Student: Which surface of the target does the binder cover? The target is a bacterial PIN domain-containing protein: MMKILLDTHIAIWSVLDSEKLSDKARAIILDTDNEIYYSAASVWEITIKHMAHPEIFLFSGAHLEKGCEENGFQSLPICNKHAAELETLVRPQNAPPHKDPFDRMLLAQAKSEGMKFLTHDTLIPYYNEPFVISV

The minibinder starts as: DRRRLERIGFGRIFAAVIEAVLQETPEARRFVREAERFLRALRSGSDDERRAARDRLRDAAVAAGMSEEDARLVPALFERWRAER

Predicted structure:
């Protein structure tokens, strides 16, 4: 039994039932022993993208929220302890740059809450955190 | 809305467009620019301008990682999404 936080891409692909969602990710998400979470940080990121390009990026934060709830995913708000956890995230000096503030917040939330973090992002593994599951 | 988009039968292409925008690579930024240019050409362009913008959008979609088959459908998807508002 695991608590799983989805990164933003995985959450979207799950809601859209996209072929981009790997068999590994699909198996983890469909396992009824797992508790699946999506973050307010993902809703915020998608809302910003939708507002910036309303005629192209038609998927809104509200669509993400509704789709996640319909899939039985639990909402994870952002708390002060999540923001404070960012200080514990370190990368090797020779790692490629990681500039995505939303991905860093998601990682911090997962760490603070003792959750596994399901991600497709190739830069997240450079944090060397044992709770990251690459899919 | 999501339900209406699914009924249009473009769900796979919709997901691909979302993925292209989320990547924020130079190719994704070009795709966004060409999509905006195409939408402007639909509103106020000549037939030649619309054709040229359509071709550039398909090329940008391929550059952003879409298959040629999917990229060919992107302009029509944007046209239909606008028409159903």
């Amino acid at each position: 039994m695991m608590k799983i936080l989805l990164d933003t891409h995985i959450a979207i692909w799950s809601v859209l039932d996209s072929e981009k969602l790997s068999d590994k990710a699909r198996a983890i998400i469909l396992d009824t022993d797992n508790e699946i979470y999506y973050s307010a940080a993902s809703v915020w990121e998608i809302t910003i993208k939708h507002m910036a390009h309303p005629e192209i990026f038609l998927f809104s934060g509200a669509h993400l929220e509704k789709g996640c709830e319909e899939n039985g995913f639990q909402s994870l708000p952002i708390c002060n302890k999540h923001a404070a956890e960012l200080e514990t995230l370190v990368r090797p000096q020779n790692a490629p740059p990681h500039k995505d503030p939303f991905d860093r917040m998601l990682l911090a939330q997962a760490k603070s809450e003792g959750m596994k973090f399901l991600t497709h992002d190739t830069l997240i593994p450079y944090y060397n955190e044992p709770f990251v599951i690459s899919v | 809305d999501r339900r209406r988009l699914e009924r249009i039968g473009f769900g796979r292409i919709f997901a691909a467009v979302i993925e292209a925008v989320l990547q924020e690579t130079p190719e994704a930024r070009r795709f966004v620019r060409e999509a905006e240019r195409f939408l402007r050409a639909l509103r106020s362009g000549s037939d030649d301008e619309r054709r040229a913008a359509r071709d550039r959008l398909r090329d940008a979609a391929v550059a952003a990682g879409m298959s040629e088959e999917d990229a060919r459908l992107v302009p029509a998807l944007f046209e239909r999404w606008r028409a159903e508002r």

Tutor: It covers a largely hydrophobic patch, where the target's Ile56, Phe57, Leu58 and Phe59 lie beside Ile12 and Leu16, with His9, Lys49, His53 and Glu55 around the rim. Every structure and binding outcome here is computed, not measured. Each trial alters the template, meaning the best design so far.

Student: Assess whether A15L/E36I damages binding.

Tutor: It does; predicted binding suffers. In the binder's first helix, Leu15 keeps alanine's contact with target Leu16 and adds Ser18. In its second, Ile36 gives up glutamate's hydrogen bond to target His53 and its packing on Ile56. Either substitution could be responsible.

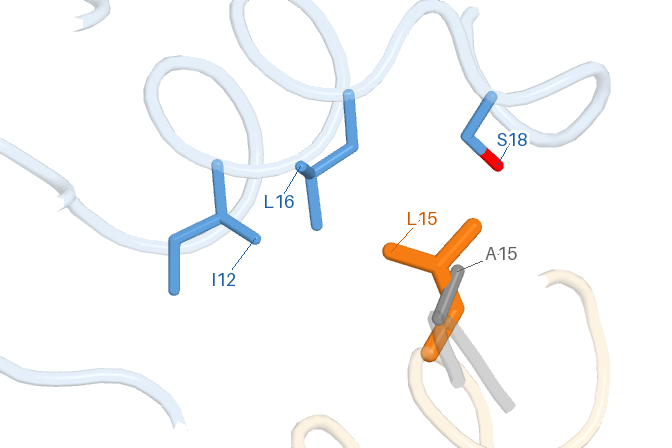
A15L beside target Ile12, Leu16 and Ser18, with the old side chain gray, the new one orange and target residues blue. Here and below, any dashes link polar atoms that lie close in one sampled model; the discussion ignores those that don't recur across predictions.

Student: What is your best estimate of how A35K affects binding?

Tutor: It greatly weakens it, by this estimate. Binder Ala35 sits against target Ile56, and with lysine there is no longer a reliable pose. A long, charged side chain probably cannot fit this tight, nonpolar spot.

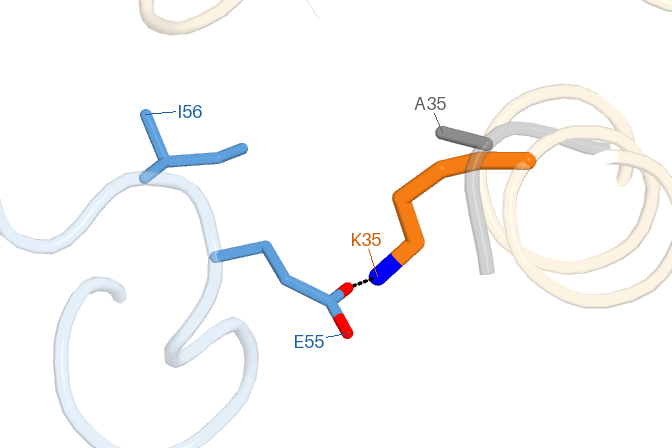
A35K near target Glu55 and Ile56.

Student: Does the L42V variant retain less affinity than the template?

Tutor: No, it is predicted to retain about the same. Neither side chain at this second-helix position touches the target consistently, which may be why it matters little. The template stays.

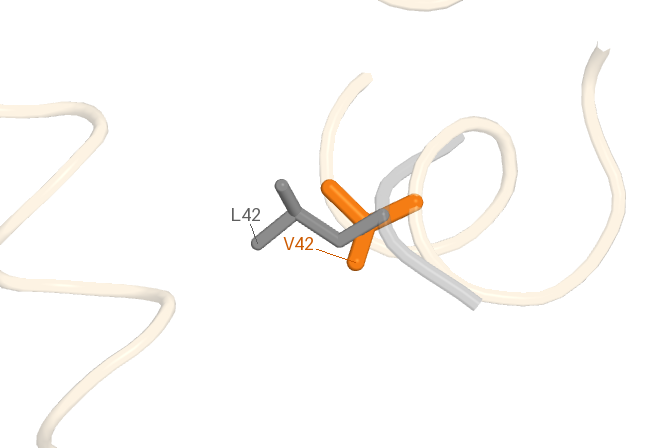
L42V, with no target residue close enough to draw.

Student: Assess whether L22F/E36D harms binding.

Tutor: It doesn't; modelled binding is about level, and the template stands. Binder Phe22 keeps leucine's contacts with target His9, Lys49 and Phe57, adding Thr8, Ile12, Glu45 and Ile46. The shorter Asp36 loses the bond to target His53 and only grazes Ile56. A gain and a loss may cancel, or both may be minor.

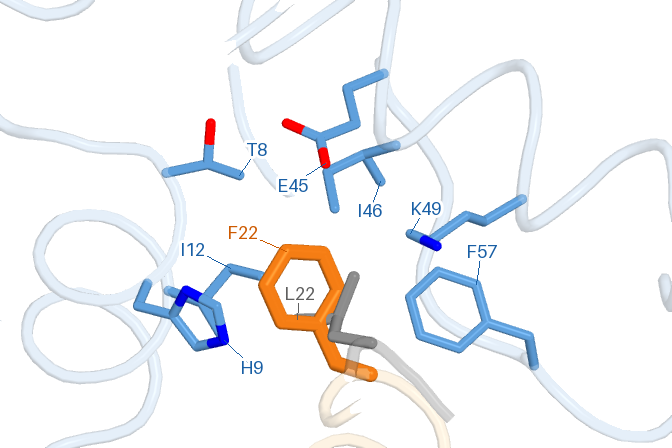
L22F among target residues including His9, Ile12, Lys49 and Phe57.

Student: Would you estimate that E6S/A15V strengthens, weakens or preserves binding?

Tutor: Strengthens, by this estimate, so it becomes the template. Where binder Glu6 had no steady contact, Ser6 makes a backbone hydrogen bond to target Asn71. Val15 offers target Leu16 more nonpolar surface than alanine did. The pose shifts too, bringing binder Phe10 onto target Phe59 and binder Arg85 into a salt bridge with Glu55. Neither substitution can be credited alone.

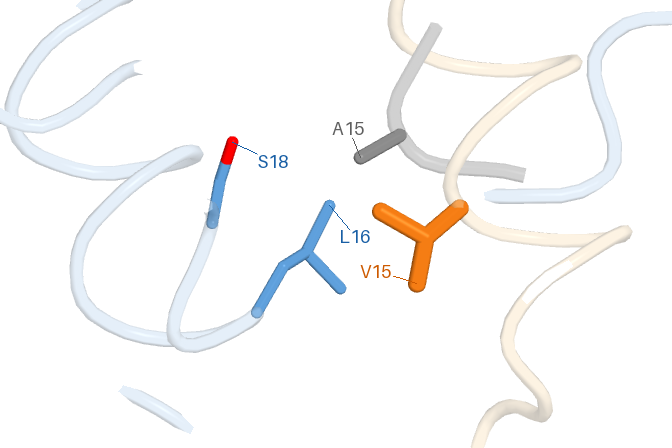
A15V beside target Leu16 and Ser18.

Student: Does V21L leave less affinity than the template has?

Tutor: No, it holds more in the prediction, and is carried forward. In the first helix, valine touched only target Phe57, while leucine spans Ile56 and Phe57. Binder Leu77 also comes to rest on target Leu58. The extra carbon plausibly fills out the hydrophobic interface.

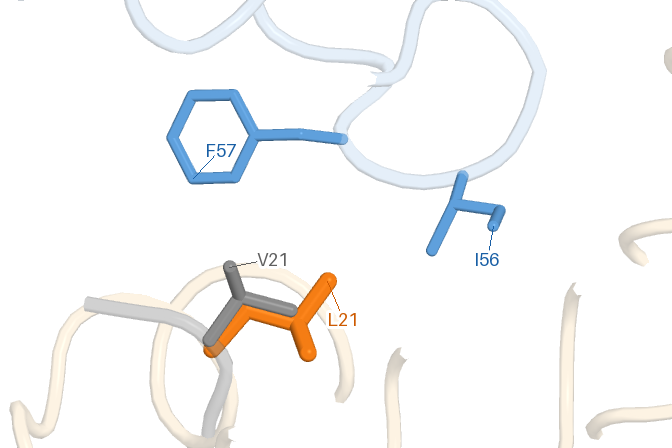
V21L against target Ile56 and Phe57.

Student: Assess whether L5I/L21F damages binding.

Tutor: It does; computed binding suffers. Binder loop residue 5, previously without steady contact, now meets the target's Ser14, Asp17, Leu21, Arg26, Ile29 and Leu30. Binder Phe21 adds target His53 to Ile56 and Phe57. But binder Leu22, Val32 and Leu77 lose target His9, His53 and Leu58 respectively, so the new contacts may come at the expense of helix packing.

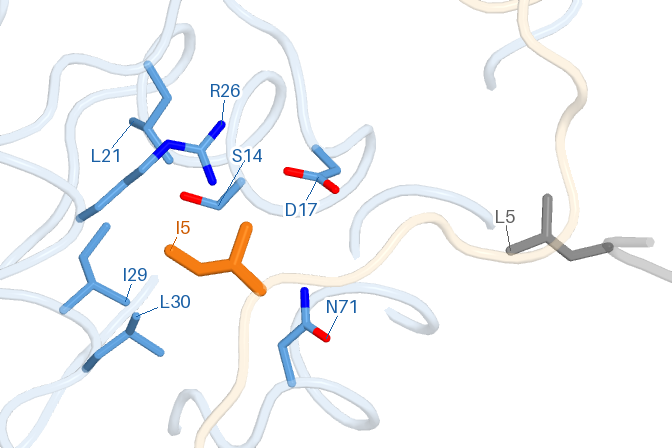
L5I, with the old binder laid onto the new pose, near target Ser14, Asp17, Ile29 and Leu30.

Student: What is your estimate for Q23D/L73A/A83R?

Tutor: Predicted binding strengthens, giving a new template. Binder Gln23, in the loop after the first helix, only brushed target Lys20. Asp23 packs on target His9 and hydrogen-bonds to it, a natural pairing of carboxylate and imidazole, while binder Leu22 loses its backbone bond there. Binder positions 73 and 83 make no steady contact before or after, but Arg82 gains a salt bridge to target Glu55. Asp23 is a tempting explanation, though it isn't isolated.

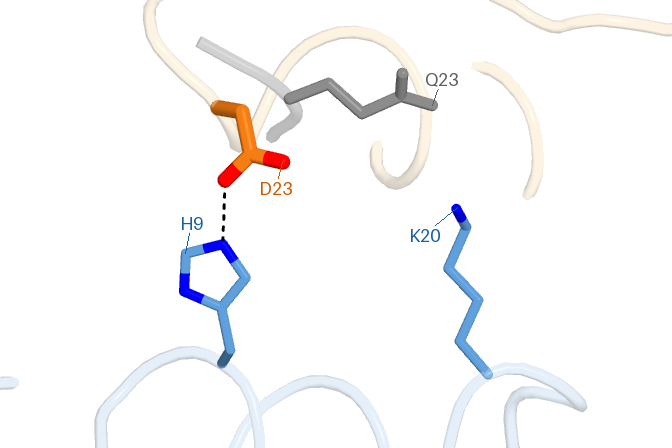
Q23D beside target His9 and Lys20.

Student: Does the R4K/E36F variant retain less affinity?

Tutor: Yes, far less is predicted. Binder residue 4 merely skims the target either way. Phe36 cannot make glutamate's hydrogen bond to target His53 and hardly reaches Glu55 and Ile56. Binder Leu22 also leaves target Phe57, and Arg82 loses its bridge to Glu55. The variant with Asp36 lost the His53 bond without an overall penalty, so wider disturbance may matter more.

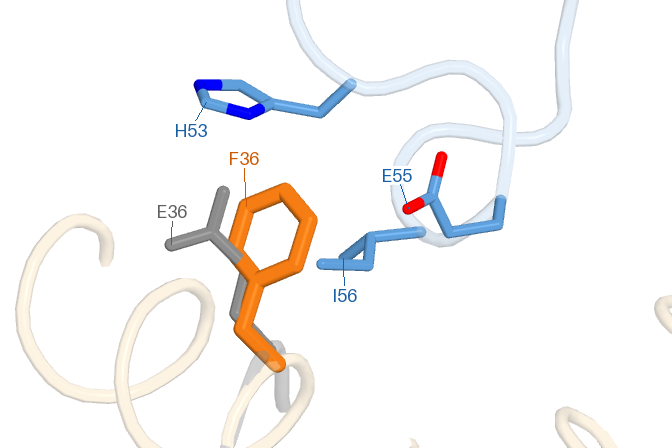
E36F near target His53, Glu55 and Ile56.

Student: Assess whether E19V/V32W hurts binding.

Tutor: It does; binding is expected to suffer. Binder Val19 stays on target Lys20 but lacks glutamate's hydrogen bond to Ser18. Trp32 extends valine's contacts with target His53 and Ile56 to Lys49 and Phe57. Binder Asp23 trades target His9 for Lys20, and Glu24 and Glu36 lose their polar links to Lys49 and His53. The large ring may be crowding the rim.

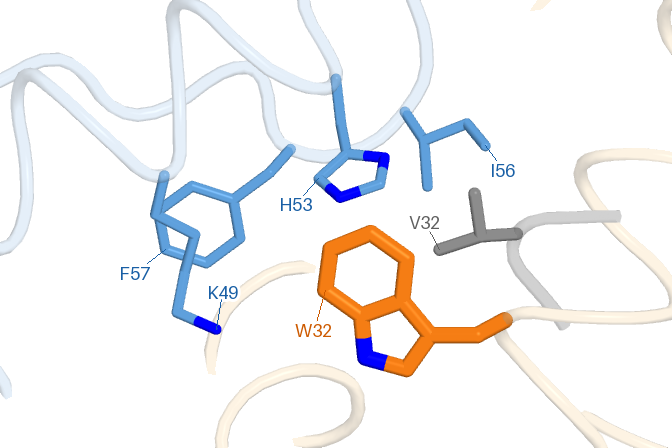
V32W among target Lys49, His53, Ile56 and Phe57.

Student: Does I18W/R85I strengthen, weaken or preserve binding, by your estimate?

Tutor: Weakens, and by a large predicted margin. Binder Ile18, in the first helix, nestles among target Leu16, Phe57 and Phe59. Tryptophan adds Ile12, but binder Leu22 comes off Phe57, hinting that the ring wedges the helix away. Binder Ile85 still touches target Glu55 but has no charge for a salt bridge.

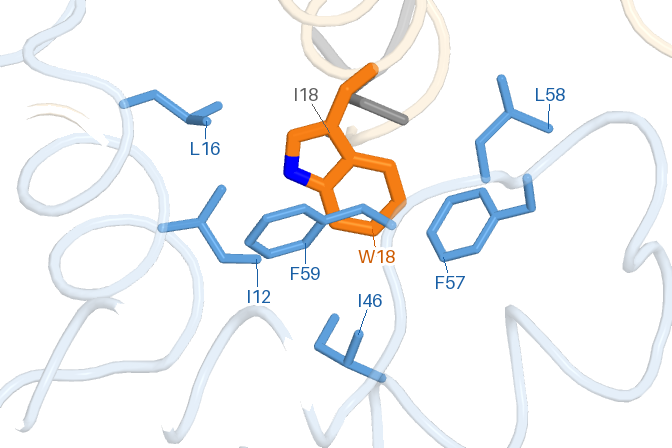
I18W among target residues including Ile12, Leu16, Phe57 and Phe59.

Student: Does I8L/D23E retain less affinity than the template?

Tutor: No, about the same is predicted, and the template is unchanged. Binder Leu8 gives up isoleucine's packing and backbone hydrogen bond with target Val15, keeps Gly67, and gains His63 and Lys66. Glu23 preserves the hydrogen bond to target His9, suggesting that either acid serves.

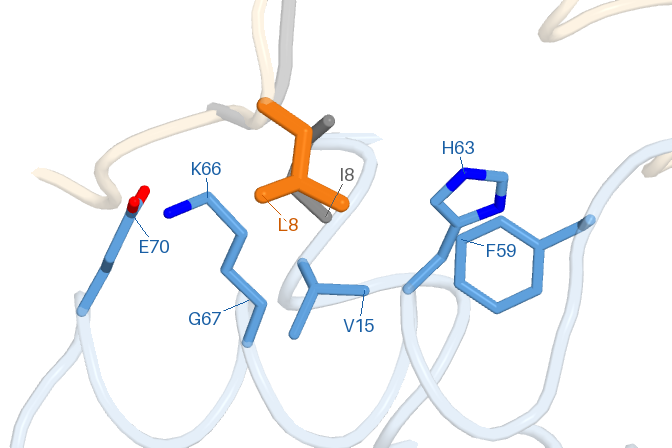
I8L near target Val15, His63, Lys66 and Gly67.

Student: Assess whether S6L/I18F/V32Y damages binding.

Tutor: It does; modelled binding drops. Binder Leu6 keeps the bond to target Asn71, which uses the backbone. Phe18 adds target Ile12 and Tyr32 adds Phe57, yet binder Ile8 leaves target Gly67 and Arg85 leaves Glu55. The rings may be too bulky, though the three effects can't be separated.

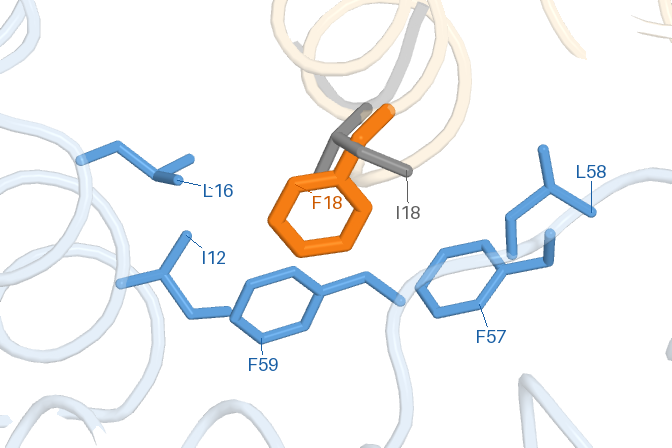
I18F among target Ile12, Leu16, Phe57, Leu58 and Phe59.

Student: Could you give me your best estimate for L5N/V15Y/W81F?

Tutor: Binding weakens, by this estimate. Binder Leu5 lies on target Ser14 and Leu30 in this template, whereas polar Asn5 hydrogen-bonds to Asp17 instead. Tyr15 and Phe81 keep their target partners, Leu16 and Leu58. Binder Arg7 loses target Asp17, and Ile8 loses Gly67 and its backbone bond to target Val15, so the opening loop may be less well seated.

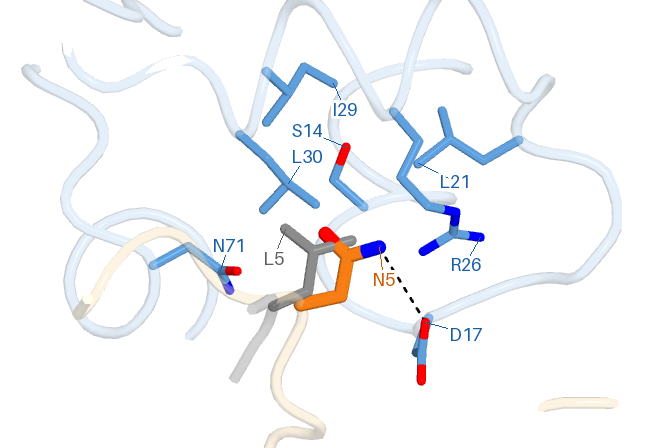
L5N near target Ser14, Asp17, Ile29 and Leu30.

Student: Does the R85K variant retain less affinity?

Tutor: No, its predicted affinity is about the same, and arginine stays. Lysine at the binder's tip loses both the packing and the salt bridge with target Glu55. That link seems dispensable, perhaps because it is exposed to water and binder Arg82 pairs with the same glutamate.

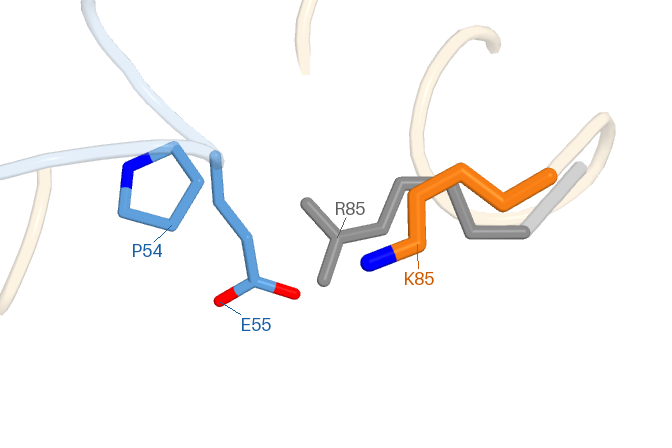
R85K near target Pro54 and Glu55.

Student: Assess whether L21Y/A35T impairs binding.

Tutor: It does; predicted binding suffers badly. Binder Tyr21 still meets target Ile56 and Phe57, and Thr35 still meets Ile56, but both bring extra bulk and a hydroxyl to a nonpolar surface. Binder Phe14 loses target Phe59, and Asp23 switches from His9 to Lys20. Crowding around target Ile56 could explain it.

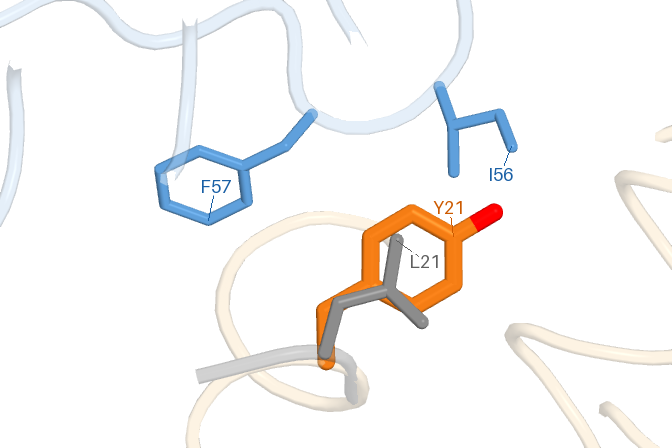
L21Y against target Ile56 and Phe57.

Student: How would you estimate S6Y/I18F affects binding?

Tutor: It weakens it, in the prediction. Binder Tyr6 retains the backbone bond to target Asn71, and Phe18 again adds Ile12. Binder Ile8, Leu22 and Arg82 lose target Gly67, Phe57 and Glu55 respectively. Phe18 is suspect, but both trials containing it also enlarge residue 6.

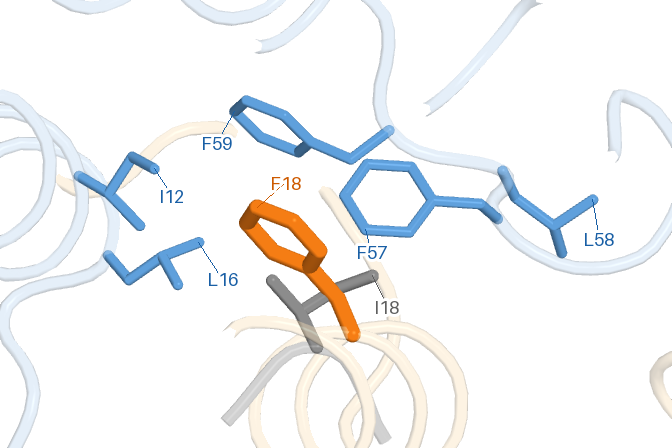
I18F beside target Ile12, Leu16, Phe57, Leu58 and Phe59.

Student: Does E19Q/F78S retain less affinity than the template?

Tutor: Yes, much less, as modelled. Binder Gln19 keeps glutamate's contacts with target Ser18 and Lys20, though not its charge. Ser78, in the fourth helix, loses phenylalanine's packing on target Ile56 and Leu58. Binder Leu21 and Val32 also leave Ile56, and Phe14 leaves Phe59. Removing the ring is the likelier cause, since it may support the surrounding hydrophobic cluster.

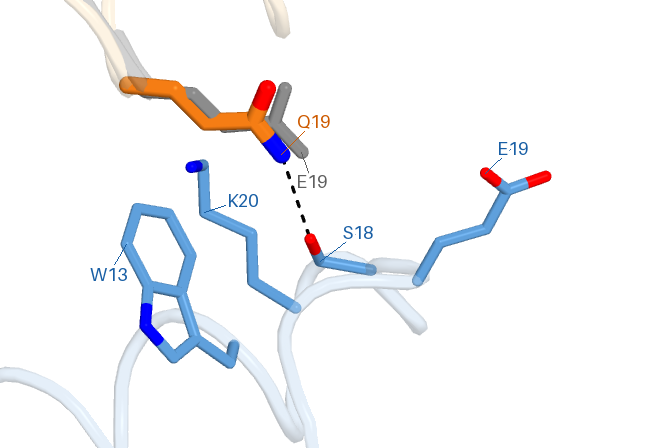
E19Q near target Trp13, Ser18, Glu19 and Lys20.

Student: Assess whether I18Y damages binding.

Tutor: It does; computed binding falls sharply. Like the other rings at binder position 18, tyrosine adds target Ile12 to Leu16, Phe57 and Phe59. Binder Leu22 loses target Phe57, and Arg43 replaces Arg82 in bridging to Glu55. This substitution comes alone, supporting the inference that the pocket suits isoleucine better than an aromatic ring. Burying a hydroxyl may add to the cost.

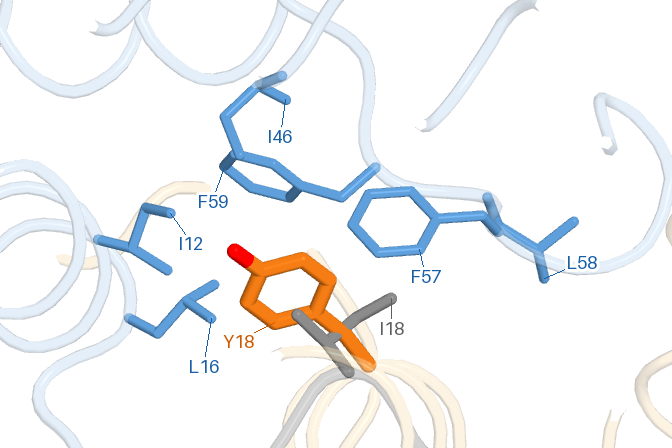
I18Y among target residues including Ile12, Leu16, Phe57 and Phe59.

Student: Which design is best overall, and what does this target want?

Tutor: The best carries E6S/A15V/V21L/Q23D/L73A/A83R, with a confidently modelled interface and far better predicted binding than the start: DRRRLSRIGFGRIFVAVIEALLDETPEARRFVREAERFLRALRSGSDDERRAARDRLRDAAVAAGMSEEDARAVPALFERWRRER

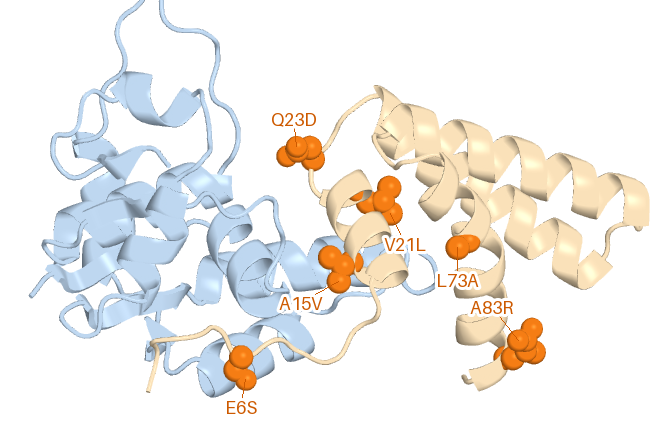
The final complex, with the target pale blue, the binder pale orange and side chains that differ from the start as orange spheres.

Tutor: The predictions favor closely fitted nonpolar side chains over the target's Leu16 and its stretch from Ile56 to Phe59. On the binder, that means isoleucine at 18, leucine at 21, a small alanine at 35 and probably phenylalanine at 78, supported by Phe14, Val15, Leu22, Val32 and Trp81.

At the rim, the favored design has an acid at binder position 23 for target His9, Glu24 for Lys49 and Glu36 for His53, while its opening loop lies along the target with backbone bonds. Binder positions 42 and 85 tolerate conservative substitutions.

The clearest things to avoid are lysine at binder position 35 and tyrosine at 18. Other rings at 18, rings at 21, 32 or 36, and serine at 78 also appear only in variants with weaker predicted binding, though always alongside other substitutions. A side chain that touches more of this target often does so while its neighbors lose their hold.